User: How does a nanobody grip a surface where acidic and basic side chains crowd along a helix, next to loops studded with aromatic rings? The target is the N-acetyltransferase GCN5 from Tritrichomonas foetus.

Target sequence: MSSQQAREYFWKSERIGFSKWRETDLDLAKSLWGDKEVSKYVFISEPTEQMIIDRFHSELENQAKYGVAYWPIFTLCDNEFIGVTGLKAYSFEPGDTLEGCYMLGYHLMKNAWGKGYATEAAKACVKYAFENLNASNIFAGHHPHNEASGKVLLKSGFYLKMSIFFPFTKMNHPIYYYKKDDRCLVKWMEDPEAYFKKLESYKGAKKP

Starting nanobody: EVQLVESGGGLVQAGGSLRLSCVASGITIGYYLYAWYRQPPGNERDWVATIEGESTIYADSVKGRFTVSRDNAKNTLYLQMNSLEPEDTATYYCWDDNRGIWGQGTLVTVSS

Backbone model:
Amino acid sequence: MSSQQAREYFWKSERIGFSKWRETDLDLAKSLWGDKEVSKYVFISEPTEQMIIDRFHSELENQAKYGVAYWPIFTLCDNEFIGVTGLKAYSFEPGDTLEGCYMLGYHLMKNAWGKGYATEAAKACVKYAFENLNASNIFAGHHPHNEASGKVLLKSGFYLKMSIFFPFTKMNHPIYYYKKDDRCLVKWMEDPEAYFKKLESYKGAKKP
Amino acid sequence: EVQLVESGGGLVQAGGSLRLSCVASGITIGYYLYAWYRQPPGNERDWVATIEGESTIYADSVKGRFTVSRDNAKNTLYLQMNSLEPEDTATYYCWDDNRGIWGQGTLVTVSS
Repeated sequence: MSSQQAREYFWKSERIGFSKWRETDLDLAKSLWGDKEVSKYVFISEPTEQMIIDRFHSELENQAKYGVAYWPIFTLCDNEFIGVTGLKAYSFEPGDTLEGCYMLGYHLMKNAWGKGYATEAAKACVKYAFENLNASNIFAGHHPHNEASGKVLLKSGFYLKMSIFFPFTKMNHPIYYYKKDDRCLVKWMEDPEAYFKKLESYKGAKKP
Repeated sequence: EVQLVESGGGLVQAGGSLRLSCVASGITIGYYLYAWYRQPPGNERDWVATIEGESTIYADSVKGRFTVSRDNAKNTLYLQMNSLEPEDTATYYCWDDNRGIWGQGTLVTVSS
């Protein structure tokens, strides 16, 4: 669903424009996260309208306070809303700073699936993070039954680092990693294997 | 600045109760996914409970004894802990999934 107002893009790939959330964009968020097939792996249970409104406002807050969000993305050819791709700041330990470490995510409209948009957008978002945000490392994870998400991550240059048991799904969720260089902005980057083992125990990765 | 601040920890006898609070500032808790984790002394951090919207999920070890809730008017997440056992001794942390941030923790000590 396209916005009636002229859309400004702060970043672009071949076919995709990245835009900032506007306070008037709630209908875009509802069209995306209100679709059960899109939200299947986004919320623990089916979202209420209020949960979607709150998620939308959290994206505005993240954008304003951290300069990152799961940004709305559009086709360049006809300015059609196709979903979100972006970043959130992420801390592995209580007391860690949020600098240089990001989690990547993407959720596409159902009619945008199967066109290579998620991979294209993920690659563009990674480039943006390293070139414009001075990111050092990016990670991502997904529900194990969401195989399409894992394929997108591999095609985007991420590699599978480990799996973490999530108690509320009772499944091991794969965690992927993208490292630009050897800068250490946070402790987990000094010994990523030790940190991913710690994250594994932390996010409910336990023996049955 | 975005912060989560836990409070309400302390020393309590086995069988007792405590209520932990996690107050958010710089953000609105809303209906997001929030979780409580705990780290027993000398051990790895364990998941305790999760709330998203009105849905709650608990670790087996605390189910029936602990209740997670939120009060959006006070921008606060709660963990009500009843029938405390010495094994519940830990530093308790709240976690904001959407922003990937932790609180500073609050220590709970359950004496036998």

Advisor: It has to partner polar groups that give up water on binding, while fitting snugly against the nonpolar ones. All structures and outcomes here are computed, not measured. Numbering runs sequentially along each chain, without an antibody scheme. Each mutant is compared with the reference, the best design so far.

User: What is the predicted net effect of Y32K, in CDR1?

Advisor: A net gain in predicted binding. Tyr32 rests on the target's Arg55, whereas Lys32 lies along its Asp54 and hydrogen-bonds to its Ser58. The slimmer chain may fit this helix better, although the binder's Asp97 loses a salt bridge to target Lys88. This becomes the reference.

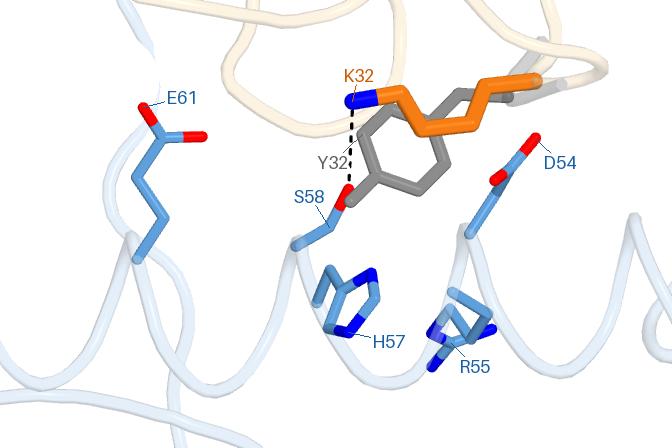
Y32K near target Asp54, Arg55 and Ser58, with the old side chain gray, the new one orange and target residues blue. Dashes in these pictures mark polar contacts in a single prediction; the description keeps to bonds found in a majority of the models.

User: True or false: I27L+G53S, in CDR1 and CDR2, would boost predicted affinity.

Advisor: False; predicted affinity goes down. Position 27 only grazes the target either way. Ser53 builds on glycine's faint contact with target Met51 and hydrogen-bonds to Asp54, so the contacts don't explain the loss.

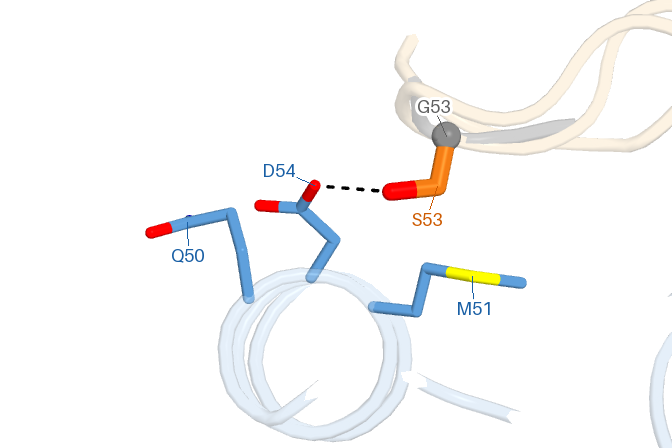
G53S near target Gln50, Met51 and Asp54, with the old binder laid onto the new pose.

User: Is G30N+Y31G, in CDR1, a gain, a loss or neutral?

Advisor: A predicted gain. Asn30 settles against target Asp54, which glycine only brushes, and hydrogen-bonds to Ser58. Gly31 gives up the ring's contacts with target Gln50 and Met51 but keeps the backbone bond to Asp54. The binder's Thr28 also gains hydrogen bonds to target Glu61, suggesting a better-seated loop. Both swaps carry forward.

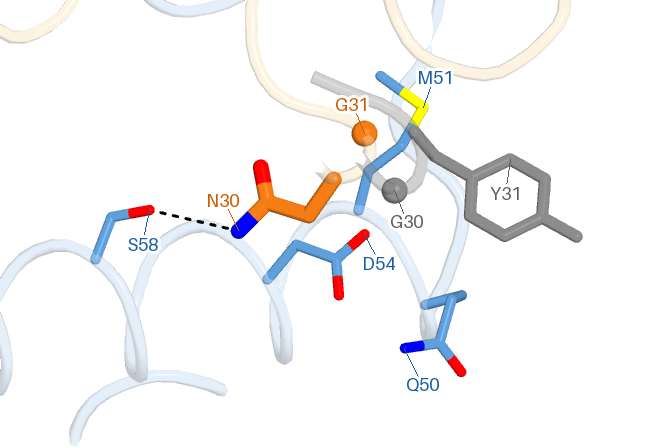
Y31G and G30N beside target Gln50, Met51, Asp54 and Ser58.

User: How would you characterise G26E+G31L+R99S, across CDR1 and CDR3?

Advisor: Very unfavourable: modelled binding suffers badly. Glu26 gains a salt bridge to target Lys65, and Leu31 touches Gln50, Met51 and Asp54. Ser99, however, loses arginine's packing against target Tyr66 and its backbone bond to Ser91. That may outweigh the additions, but no swap is isolated.

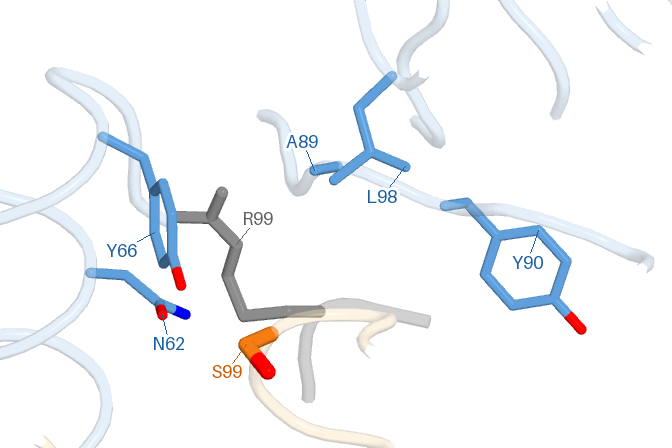
R99S near target Asn62, Tyr66, Ala89 and Tyr90.

User: Were the binder to carry N98A+R99F+G100L in CDR3, how would it fare?

Advisor: Likely far worse than the reference. Ala98 makes a backbone bond to target Asn62, Phe99 spreads over Glu61, Asn62, Lys65 and Tyr66, and Leu100 meets Lys88 and Tyr90. Yet the pose shifts, and the bonds from binder 99 to target Ser91 and binder Asn30 to target Ser58 disappear. The added bulk may displace the loops.

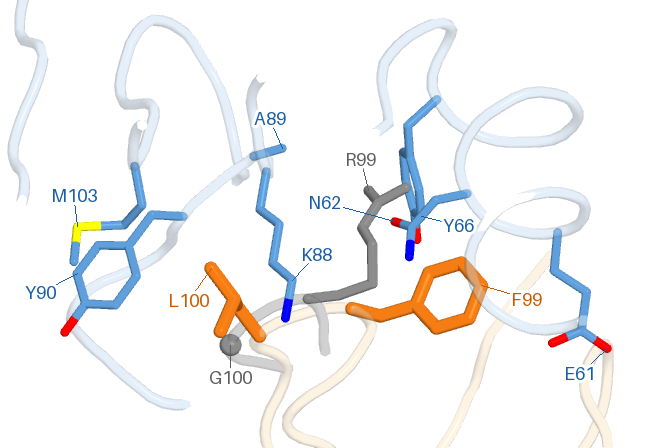
R99F and G100L among target Glu61, Asn62, Tyr66, Lys88 and Tyr90.

User: What is the net effect of I57M+G100S, in CDR2 and CDR3?

Advisor: A large predicted loss, with no reliable pose. In the reference, Ile57 leans on target Phe168 and Gly100 skims Tyr90 and Ser91. The turn may need glycine's flexibility, though methionine could equally be responsible.

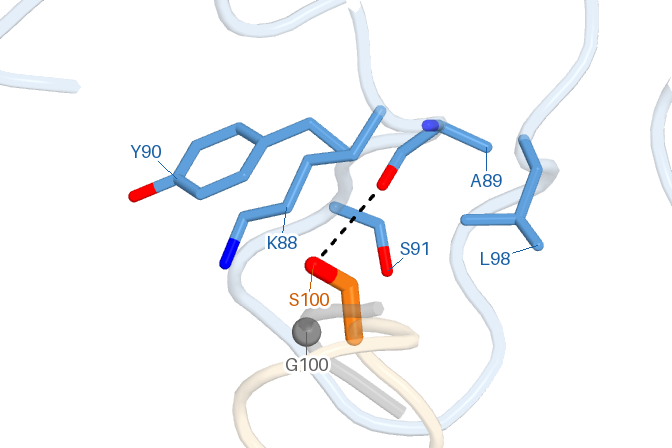
G100S near target Lys88, Tyr90 and Ser91.

User: True or false: G31I+S55G+R99T, one swap per CDR, would boost affinity.

Advisor: False; predicted affinity plunges, and the binder cannot be placed confidently. Gly55 lacks the hydroxyl that bonds to target Ser45, Thr99 lacks arginine's reach toward Tyr66, and Ile31 adds branching beside Asp54. Any of these could matter.

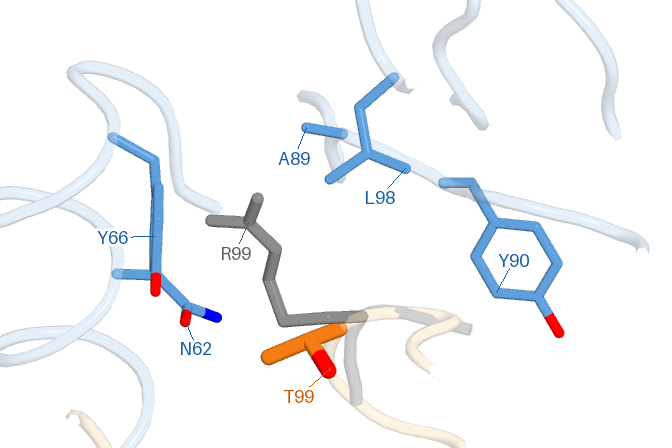
R99T laid onto the earlier design's pose, near target Asn62, Tyr66 and Tyr90.

User: Gain, loss or neutral for G26A+S55N+D97K, again spanning the three CDRs?

Advisor: A large predicted loss, with no trustworthy pose. Gly26 has only light contacts, but Ser55 bonds to target Ser45 and Asp97 pairs with target Lys88 in the reference. Lys97 would put like charges together, a plausible but unproven cause.

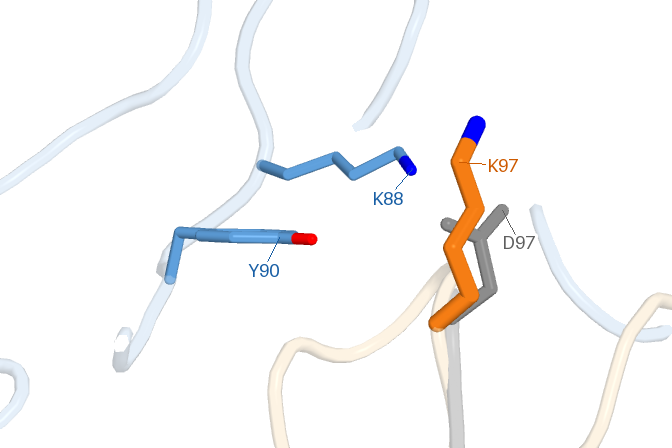
D97K laid onto the earlier design's pose, beside target Lys88 and Tyr90.

User: How does N30Y, in CDR1, affect binding?

Advisor: Unfavourably: predicted binding suffers. Tyr30 still contacts target Asp54 but loses the hydrogen bond to Ser58, and a new salt bridge from binder Lys32 to target Glu61 does not compensate. This lone swap suggests that asparagine's short amide is the better match.

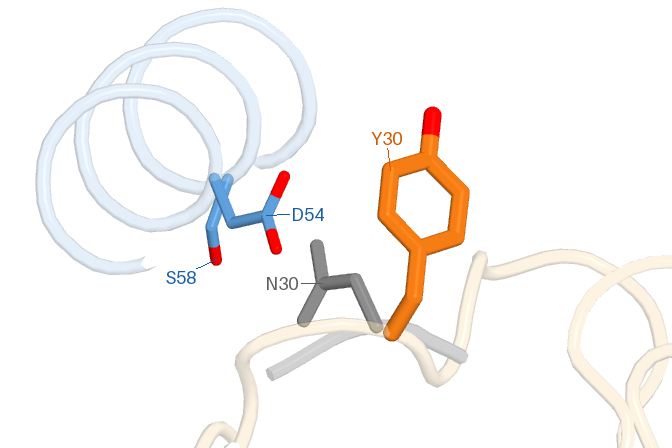
N30Y beside target Asp54 and Ser58.

User: How would a binder carrying Y34R, at the end of CDR1, fare?

Advisor: Likely far worse than the reference. Neither side chain touches the target steadily, yet the pose moves: binder Tyr37 meets target Ile164 and Phe165, while binder Thr28 lets go of Glu61. Tyr34 may support the binder's own loops.

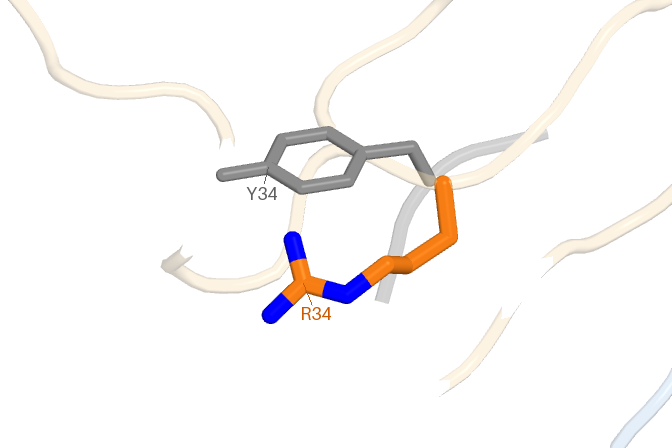
Y34R with the old binder laid onto the new pose, and no target residue close enough to draw.

User: What is the net effect of I57V+W95P, in CDR2 and CDR3?

Advisor: A large loss in predicted binding, without a dependable pose. Valine shortens the side chain that reaches target Phe168. Trp95 only brushes target Tyr90, but proline there removes a large ring and a backbone hydrogen-bond donor, which might distort the base of CDR3.

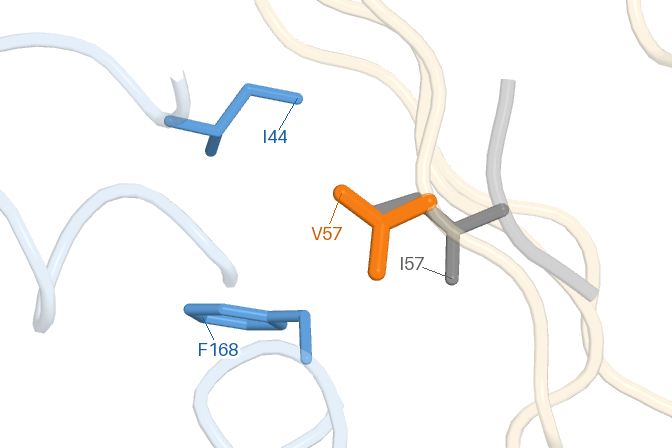
I57V near target Ile44 and Phe168.

User: True or false: Y34R+E54D, in CDR1 and CDR2, would boost affinity.

Advisor: False; predicted affinity falls sharply. Neither binder position holds a steady contact before or after. The pose shifts much as with Y34R alone, so that swap probably suffices to explain it.

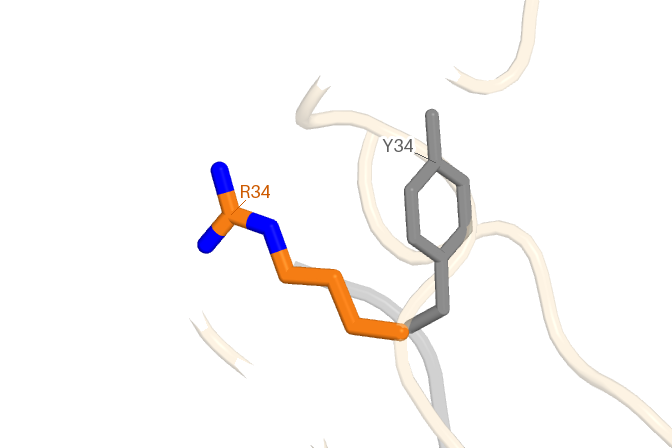
Y34R with the old binder laid onto the new pose, and no target residue within drawing range.

User: How would you label D97E, in CDR3?

Advisor: A predicted loss. Glu97 keeps the backbone bond to target Lys88 but drops the salt bridge. The charge is unchanged, so the extra methylene probably misplaces the carboxylate.

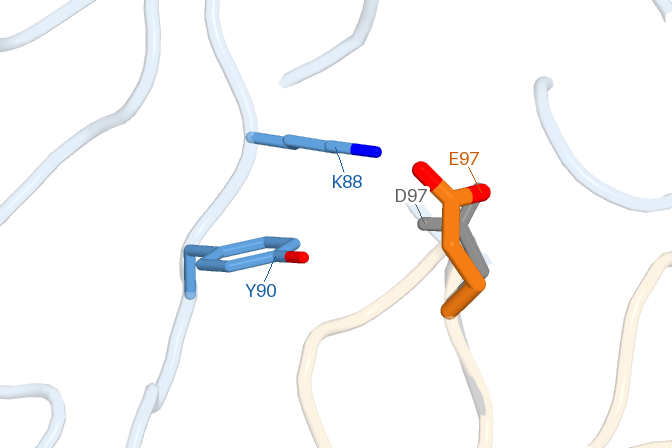
D97E beside target Lys88 and Tyr90.

User: Characterise the effect of K32L+S55T+N98F, spread over the three CDRs.

Advisor: Strongly favourable: predicted binding improves greatly. Leu32 lies against target Asp54 and Arg55, removing the like-charge pairing that Lys32 has with Arg55 in the reference. Thr55 preserves the bond to target Ser45. Where Asn98 makes only glancing contact, Phe98 covers target Arg55, Ser58, Glu59 and Asn62, and its backbone bonds to Lys88. The carbon stems of these polar residues plausibly offer a nonpolar bed, though the swaps share the credit. This is the new reference.

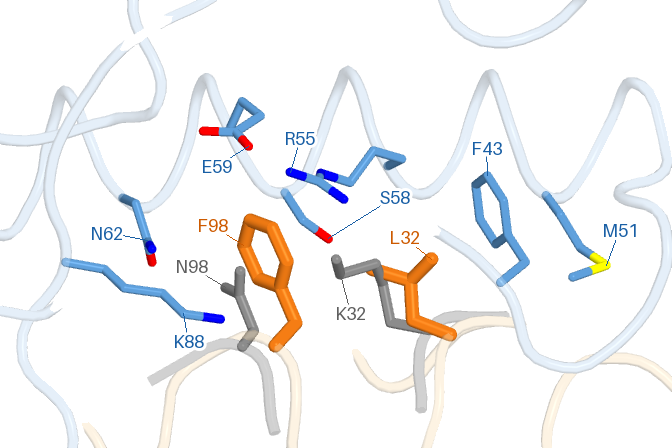
N98F and K32L among target Arg55, Ser58, Glu59, Asn62 and Lys88.

User: Were it to carry I27R+L32Y+E52N, in CDR1 and CDR2, how would it fare?

Advisor: Likely far worse, with no credible pose. Ile27 is peripheral, and Tyr32 brings back the starting ring. Glu52, though, nestles against target Phe43, Ile44 and Met51 and hydrogen-bonds to Ile44 and Ser45. The shorter, neutral asparagine may not sustain that network.

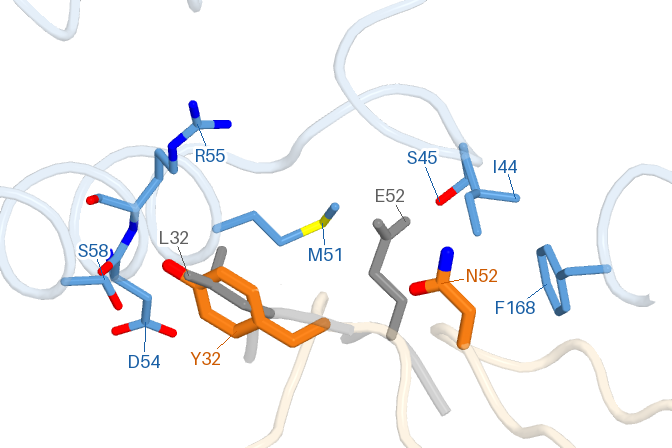
E52N and L32Y near target Ile44, Ser45, Met51, Asp54 and Arg55.

User: What is the net effect of L32F+G53S+F98R, across the three CDRs?

Advisor: A large predicted loss. Phe32 adds contact with target Ser58, and Ser53 presses closer to Met51, but binder Asn30 loses its Ser58 bond. Arg98 trades the ring's broad coverage for a salt bridge to target Glu59, landing near the positive Arg55 and Lys88. Repulsion may contribute.

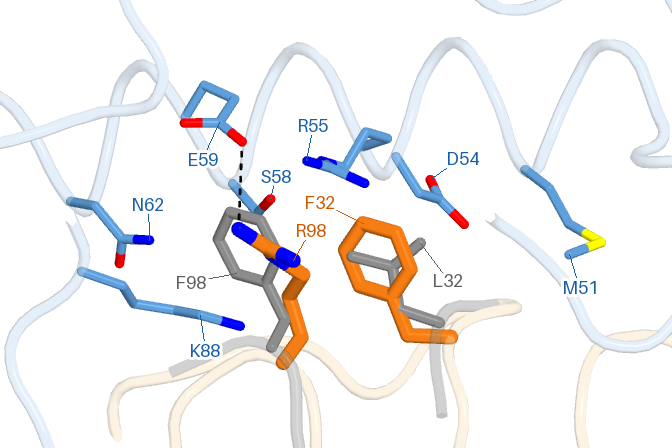
F98R and L32F near target Asp54, Arg55, Glu59 and Lys88.

User: Which design comes out best, and what does this target want?

Advisor: The K32L+S55T+N98F mutant, which differs from the start by G30N+Y31G+Y32L+S55T+N98F. Its modelled interface is confident, and it is predicted to bind far better than the start.

Final sequence: EVQLVESGGGLVQAGGSLRLSCVASGITINGLLYAWYRQPPGNERDWVATIEGETTIYADSVKGRFTVSRDNAKNTLYLQMNSLEPEDTATYYCWDDFRGIWGQGTLVTVSS

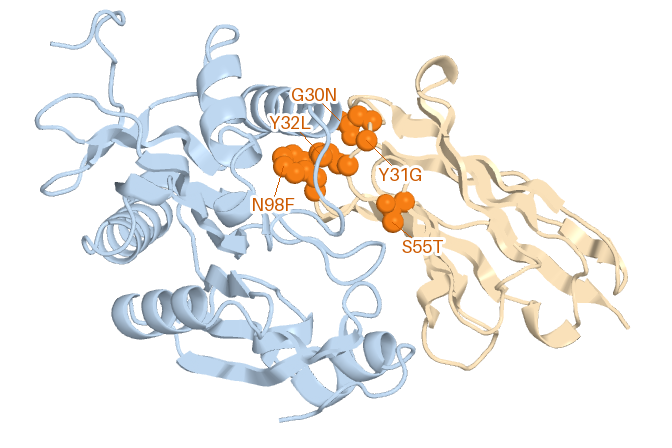
The whole final complex, with the target pale blue, the binder pale orange and side chains that differ from the start as orange spheres.

Along the target helix bearing Asp54, Arg55 and Ser58, the predictions favor a short amide at binder position 30, glycine at 31, an aliphatic chain at 32 and an aromatic ring at 98. At the target's Ile44–Ser45 loop, they favor keeping Glu52 and a small hydroxyl at 55. In CDR3, they favor Asp97 near target Lys88 and Tyr90, with Arg99 reaching Glu61 and Gly100 bonding to Ser91. The binder's framework residues Arg45, Trp47 and Trp102, never varied, complete the interface around target Glu93, Pro94 and Phe168.

The predictions disfavor tyrosine at 30, arginine at 34 and a longer acid at 97. More tentatively, since those swaps come in groups, they disfavor serine at 53, a side chain at 100, and positive charge at 97 or 98, near target Lys88.